A phenylalanine on a helix of the target sat at the heart of this site, with nanobody side chains gathered around it. The target was a peptidase C1A papain C-terminal domain-containing protein from Strongyloidea, and the binder a 124-residue VHH. All structures and outcomes here were computed, and none was checked by experiment.

Target sequence: MLGGGRCVSNERPSKHLSAIDIISCCNDCGYGCSGGQALKAWNYAIREGVPTGGRYGTEGVCKPYYFHPCGRHANQTYYGECPLAHRTPQCFKACHPYYPVGYNEDKIFGKTAYQLPNDEKAIMREIMTNGPVAASMRLHADFAFYRRGVYINTGGRDRGGHAVKIIGWGTENGTPYWLIANSYNFDWGEKGYFRMIRGKNNCKIEEKVVAGTMNVEKYL

Starting nanobody: ELQLVESGGGLVQAGGSLTVSCAASGRTSAINGMGWSRQAPGKERELVAGIFDDGSTFYADSVKGRFTISRDNAKNTLYLQMNSLKPEDTAMYYCAAVILGAGGGRITDVRTYWGQGTQVTVSG

Predicted complex (target, then binder):
């Protein structure tokens, strides 16, 4: 999620990192709101640090997410239809005016960052030990119709790369799966999540898995 | 408010043909793609065919060569022509429409609307 998400919130670690700071200020992470590379975002966090942030409207953080939720979704305030794209915001190295900590003082630094091998068991061990991992998948046309269950690509043209977060795994009726947090709204799929067959490199989900850790001791 | 209403289901003998239709109404100009899924008793819903606004199509392997998806944009109607029907094609057929949110050429949001379904029963 750090470098791949299109203006999405950071959910790793327990304190939230400012996604908008990474999107706007990491020059080598990719194309801002149009996409990025997870490993480069982790390396930016190690090198420069990232201030606290959260979802749109989060209080008590340095740089909350700028963009309100869009589109019409169940149990969510309607703020308007989704624009085709958001412009990448200008990099401001400052917290919002009423936040009492300075920008540089509020930074949380990455500790480690690495790409995992294309190995189901290695990915499982990483998730067990250090929590969710960032992954990239190929979006095929059939995925747009996903509703529930364990997704296996059955056809459709490759529509490009898509960043997701693998948060766990399981087995259903003998079918192994990854439990994956998508970056769509919570009313998509299985409450904003989906499951994908595990161990088959389906949609190349197991090839570009990135993990890292944050240095959080400085914040108690 | 996007609404989808399927019609054309029924009973047909194995080897026969049937066309199901889906009329879309409401915010039809926002639709980026349409498709058909089916659900047999005791099974999960499976995607059968899809068509996107660029004309590209997709078919499940189980129906390739037998089913044809098409869309009449003037009537906002999706069709599925089903030929050489088999008993295993027996299912409730659901129309779907998707609205895609995209940024920088990448899909970032998907909303899917479903109809109530039309029953197709293949005997024999």
């Amino acid at each position: 999620m750090l470098g791949g998400g299109r203006c999405v919130s950071n959910e790793r670690p327990s304190k939230h990192l400012s996604a908008i700071d990474i999107i706007s200020c990491c020059n080598d992470c990719g194309y801002g709101c149009s996409g990025g590379q997870a490993l480069k975002a982790w390396n930016y966090a190690i090198r420069e640090g990232v201030p606290t942030g959260g979802r749109y409207g989060t209080e008590g953080v340095c740089k909350p997410y700028y963009f309100h939720p869009c589109g019409r979704h169940a149990n969510q305030t309607y703020y308007g239809e989704c624009p085709l794209a958001h412009r990448t915001p200008q990099c401001f190295k400052a917290c919002h005016p009423y936040y009492p900590v300075g920008y540089n003082e509020d930074k949380i630094f990455g500790k480690t960052a690495y790409q995992l091998p294309n190995d189901e068991k290695a990915i499982m061990r990483e998730i067990m030990t250090n929590g969710p991992v960032a992954a990239s998948m190929r979006l095929h046309a059939d995925f747009a119709f996903y509703r529930r269950g364990v997704y296996i690509n059955t056809g459709g043209r490759d529509r490009g790369g898509h960043a997701v977060k693998i948060i766990g795994w399981g087995t259903e009726n003998g079918t192994p799966y990854w439990l994956i947090a998508n970056s769509y709204n919570f009313d998509w799929g299985e409450k904003g999540y989906f499951r994908m067959i595990r161990g088959k490199n389906n949609c190349k989900i197991e090839e570009k898995v990135v993990a890292g850790t944050m240095n959080v001791e400085k914040y108690l | 408010e996007l609404q989808l209403v399927e019609s054309g289901g029924g009973l047909v003998q194995a080897g026969g043909s049937l066309t199901v239709s889906c009329a879309a109404s409401g915010r039809t100009s926002a639709i980026n793609g349409m498709g058909w899924s089916r659900q047999a008793p005791g099974k999960e819903r499976e995607l059968v065919a899809g068509i996107f606004d660029d004309g590209s199509t997709f078919y499940a392997d189980s129906v390739k060569g037998r089913f044809t998806i098409s869309r009449d944009n003037a009537k906002n109607t999706l069709y599925l022509q089903m030929n050489s029907l088999k008993p295993e094609d027996t299912a409730m057929y659901y129309c779907a429409a998707v609205i895609l949110g995209a940024g920088g050429g990448r899909i970032t949001d998907v909303r899917t609307y479903w109809g109530q379904g039309t029953q197709v029963t293949v005997s024999g």

Numbering ran sequentially along each chain, without an antibody scheme. At the outset, binder L47, F52, A96 and V98 surrounded that phenylalanine, target F145, while binder R27, E44 and D54 formed salt bridges with target E81, R148 and R157, respectively. Each mutant was built on and compared with the template, the best design up to that point.

## A102R

Mutant A102R, predicted affinity flag: up. In CDR3, the alanine had only grazed target P83, L84 and A85. The arginine lay against A85, and its backbone hydrogen-bonded to the backbone of target L84, A85 and H86. Binder D109 also gained a hydrogen bond to target N185. Main-chain pairing with the loop may have outweighed the positive charge placed near target R159. A102R entered the template.

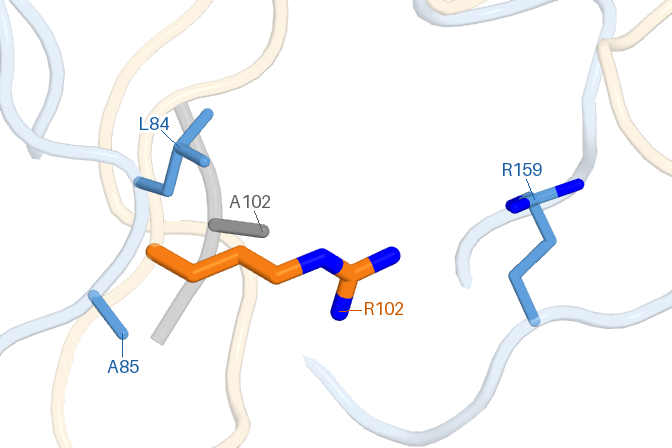
A102R beside target L84, A85 and R159, with the old side chain gray, the new one orange and target residues blue. Each close-up shows one of several predicted models, with close polar atoms joined by dashes; a bond that most other predictions lack is treated as absent in the text.

## G101E

Here is what G101E did to this binder: it left predicted affinity about the same. The CDR3 glycine had brushed target P83 and L84, whereas the glutamate rested on C82 without a charged partner. Small contact gains elsewhere came with the loss of binder I107's packing on target L139. The template kept G101.

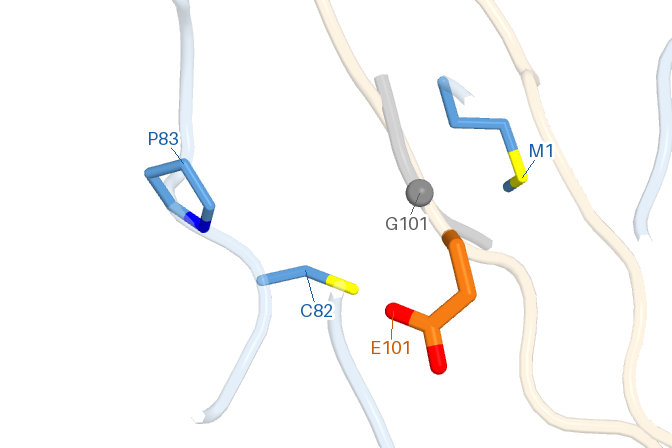
G101E with target M1, C82 and P83.

## R111S

With R111S, the modelled association with the target seemed to hold. The CDR3 arginine had hydrogen-bonded to the backbone of target R72 and formed a salt bridge with D187. Serine scarcely reached target G71, H73 and C82, and binder V110 came off target A144. The arginine's polar contacts apparently added little net stability. The edit was not kept.

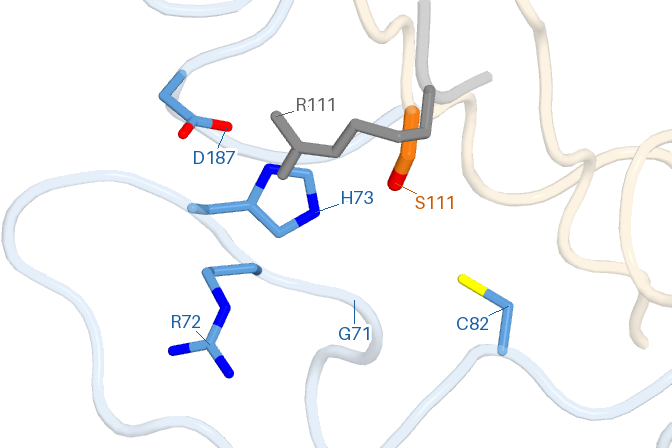
R111S among target G71, R72, H73, C82 and D187.

## G103S

The G103S mutant, modelled with the target, was seemingly no different as a binder. A glancing CDR3 contact with target A85 and H86 became packing against H86, while binder D109 lost its hydrogen bond to target N185, perhaps an even trade. The template was unchanged.

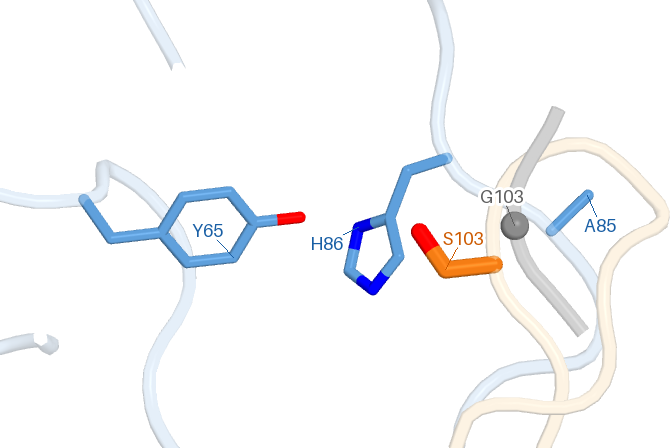
G103S near target Y65, A85 and H86.

## G35F

For G35F, the predicted affinity flag pointed sharply down. This CDR1 glycine had sat just within reach of target F145. With phenylalanine there, no reliable bound arrangement emerged, so there were no new contacts to read. The ring plausibly took space that F145 needed. G35 stayed.

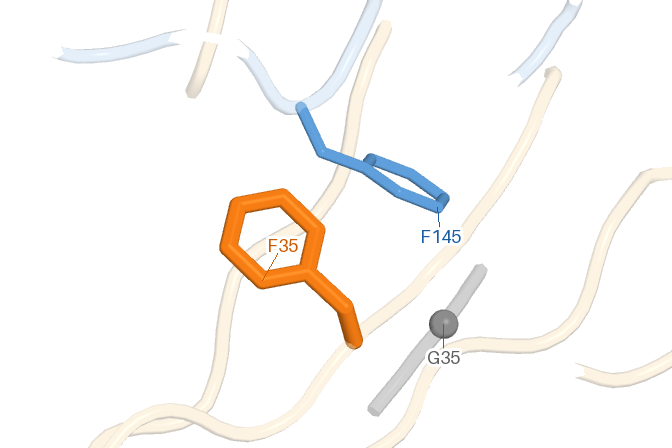
G35F and target F145.

## G33D

What G33D did to this binder was raise its predicted affinity. The CDR1 glycine had made no lasting target contact, but the aspartate formed a salt bridge with target R159. Binder D53 also gained salt bridges to target R157 and R159, suggesting that an acidic cluster suited this basic patch. Nearby, binder F52 exchanged target F145 for G156, and binder F58 left target A141 and D142. G33D joined A102R in the template.

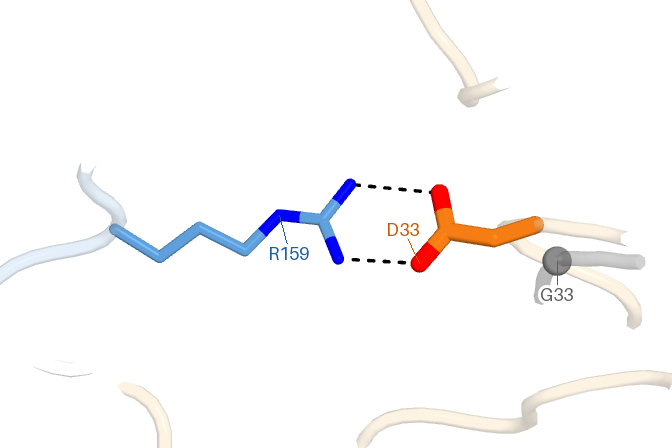
G33D and target R159.

## G103D

With G103D, predicted binding appeared to stay level. The CDR3 glycine had no persistent contact in this template, while the aspartate leaned on target Y31 and hydrogen-bonded to it. As with serine, added contact here brought no evident benefit, and the glycine was retained.

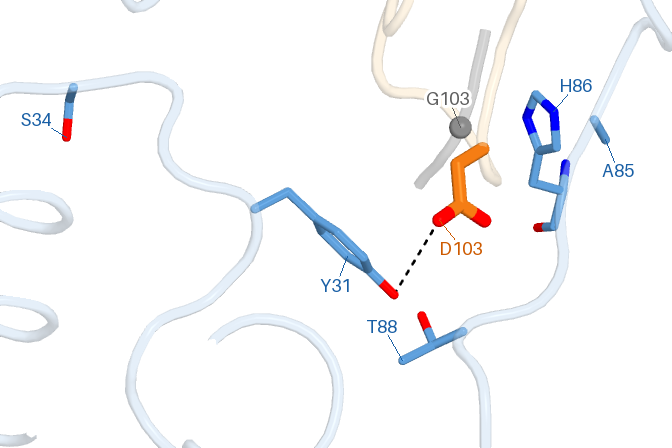
G103D with target Y31, S34, A85, H86 and T88.

## R102T

Modelled in the complex, the R102T mutant seemed to bind about as well as the template. Threonine preserved the arginine's backbone hydrogen bond to target L84. That fitted the idea that this CDR3 position worked through its main chain and did not need a positive charge. R102 remained.

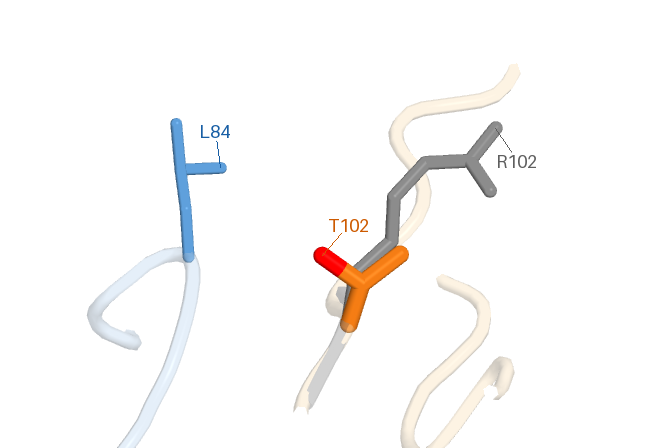
R102T beside target L84.

## R102L

Mutant R102L, predicted affinity flag: flat. Leucine settled against target L84 and A85, and the backbone hydrogen bond moved from L84 to H86. Binder R106 gained hydrogen bonds to the backbone of target S34 and G161, and binder R111 to target H73. Charged, polar and hydrophobic side chains thus all seemed acceptable at 102. The template stood.

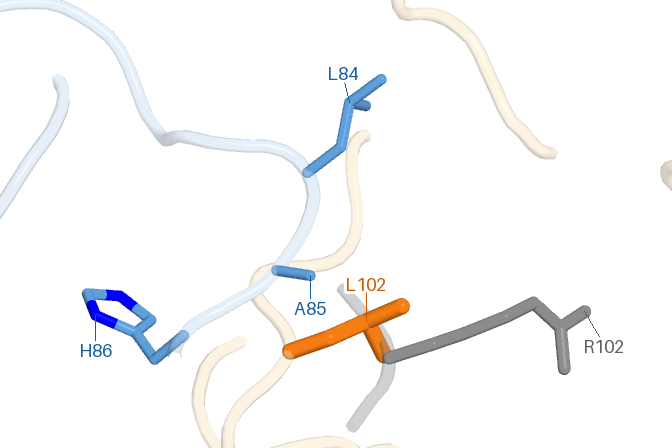
R102L beside target L84, A85 and H86.

## R111V

Here is what R111V did: it kept computed affinity roughly where it was. Arginine and valine both rested on target C82, so a short hydrophobic side chain apparently sufficed at this CDR3 position. Binder R102 lost its backbone hydrogen bond to target L84 at no evident cost, a caution against crediting that bond alone. The edit was set aside.

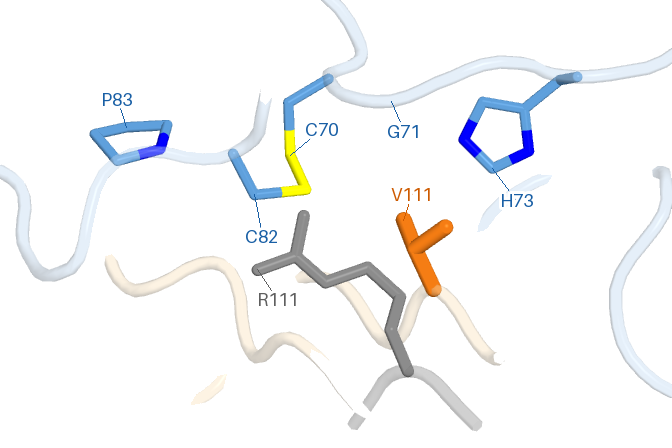
R111V among target C70, G71, H73, C82 and P83.

## G35Y

With G35Y, the modelled association seemed to deteriorate severely. Glycine had lightly touched target F145, whereas the tyrosine mutant could not be placed on the target with confidence. Both aromatic replacements fared alike, pointing to bulk as the likely problem at this CDR1 position. The template kept its glycine.

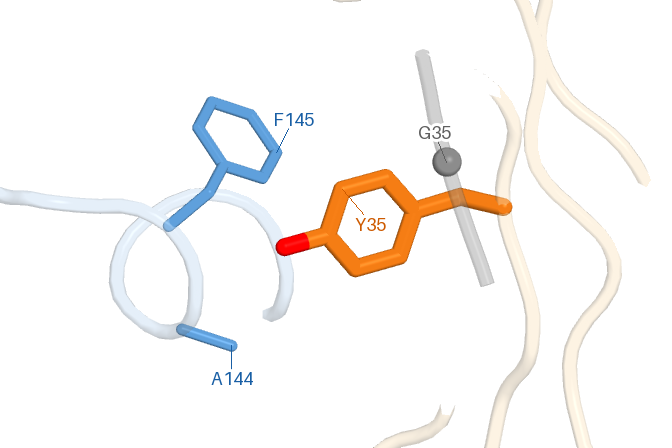
G35Y with target A144 and F145.

## V110L

The V110L mutant, modelled on the target, looked neither stronger nor weaker. Leucine lay against target A144 and Y184 just as valine had, and binder R106 picked up contact with target S34. This CDR3 position seemed to accept a larger hydrophobic side chain without profiting from it. V110 stayed.

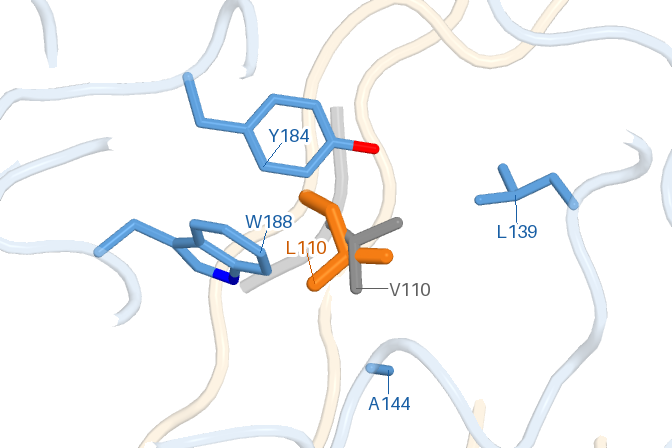
V110L among target L139, A144, Y184 and W188.

## T108R

For T108R, the predicted affinity flag stayed flat. The CDR3 threonine had skimmed target Y184. Arginine reached toward target G32, C33, Y65 and S183 as well, but engaged none firmly, probably why its length and charge made little difference. It was not carried forward.

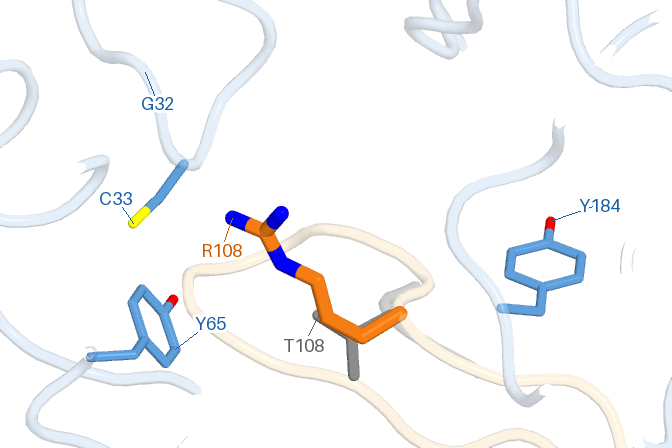
T108R near target G32, C33, Y65 and Y184, with the old binder laid onto the new pose.

## F52T

Here is what F52T did to this binder: it raised predicted affinity. The CDR2 phenylalanine had pressed on target A141 and G156, while threonine only brushed A141, R157 and R159. Binder F58, however, regained target A141 and D142 and added F145. Removing one ring may have let its neighbour settle onto the helix, so the benefit probably arose beyond the edited residue. F52T entered the template.

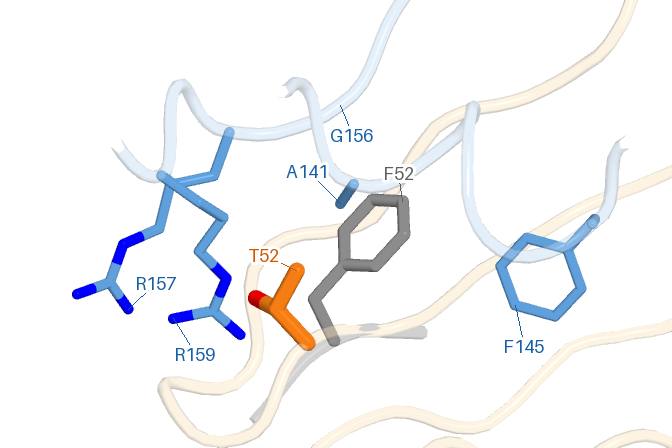
F52T with target A141, F145, G156, R157 and R159.

## D33I

With D33I, the predicted association appeared to weaken. Isoleucine gave up the CDR1 salt bridge to target R159 and lay against A141 and F145 instead. The binder shifted: its D53 lost a salt bridge to target R157, D54 stopped packing against that arginine, and L100 came away from target R159. New hydrophobic contact apparently could not replace the charge pairing. D33 was retained.

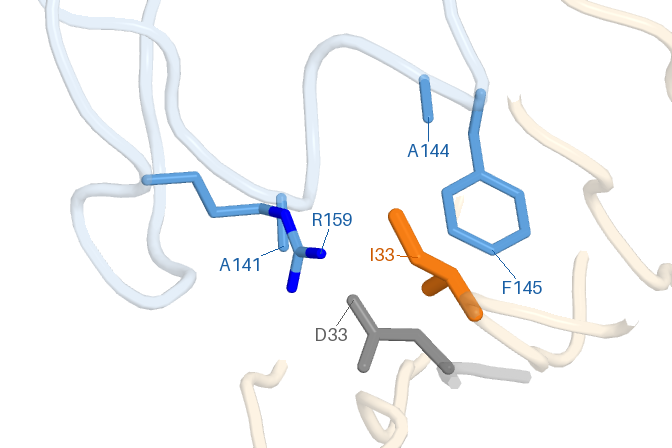
D33I with target A141, A144, F145 and R159.

## The overall best

The last template, G33D+F52T+A102R, ranked far above the starting nanobody in predicted binding, although its interface was modelled with only moderate confidence.

Final sequence: ELQLVESGGGLVQAGGSLTVSCAASGRTSAINDMGWSRQAPGKERELVAGITDDGSTFYADSVKGRFTISRDNAKNTLYLQMNSLKPEDTAMYYCAAVILGRGGGRITDVRTYWGQGTQVTVSG

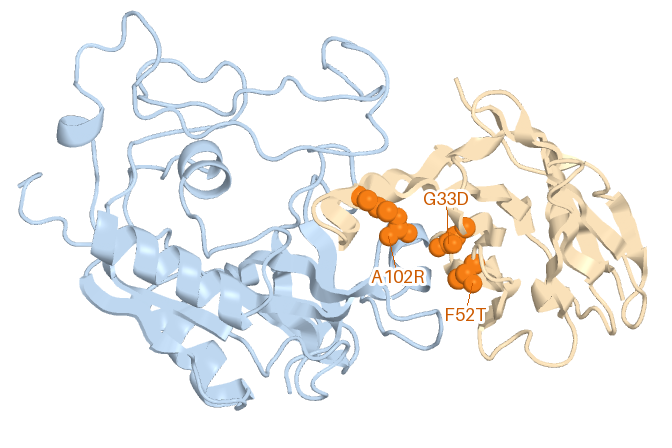
The whole final complex, with the target pale blue, the binder pale orange and the side chains of G33D+F52T+A102R as orange spheres.

## What this target wants

The predictions favored a hydrophobic cradle around the target helix bearing A141, A144 and F145. Binder L47, F58, A96, V98 and W114 supplied it, so the framework took part alongside the CDRs. Room seemed to matter as well: glycine was preferred to aromatic residues at 35, and threonine to phenylalanine at 52.

Opposite target R157 and R159, they favored acidic side chains, with binder D33, D53 and D54 forming salt bridges and L100 and I107 lying against R159. Of these positions, only 33 was varied. Salt bridges from binder R27 to target E81 and from binder E44 to target R148 appeared in both the first and final designs.

In CDR3, they favored a residue at 102 whose backbone paired with the target's L84 to H86 loop. Arginine beat alanine, and threonine and leucine later matched arginine. Valine or leucine served at 110, and the edits tried at 101, 103, 108 and 111 changed little. The choices to avoid, by these predictions, were an aromatic ring at 35 and trading the aspartate at 33 for a hydrophobic residue such as isoleucine.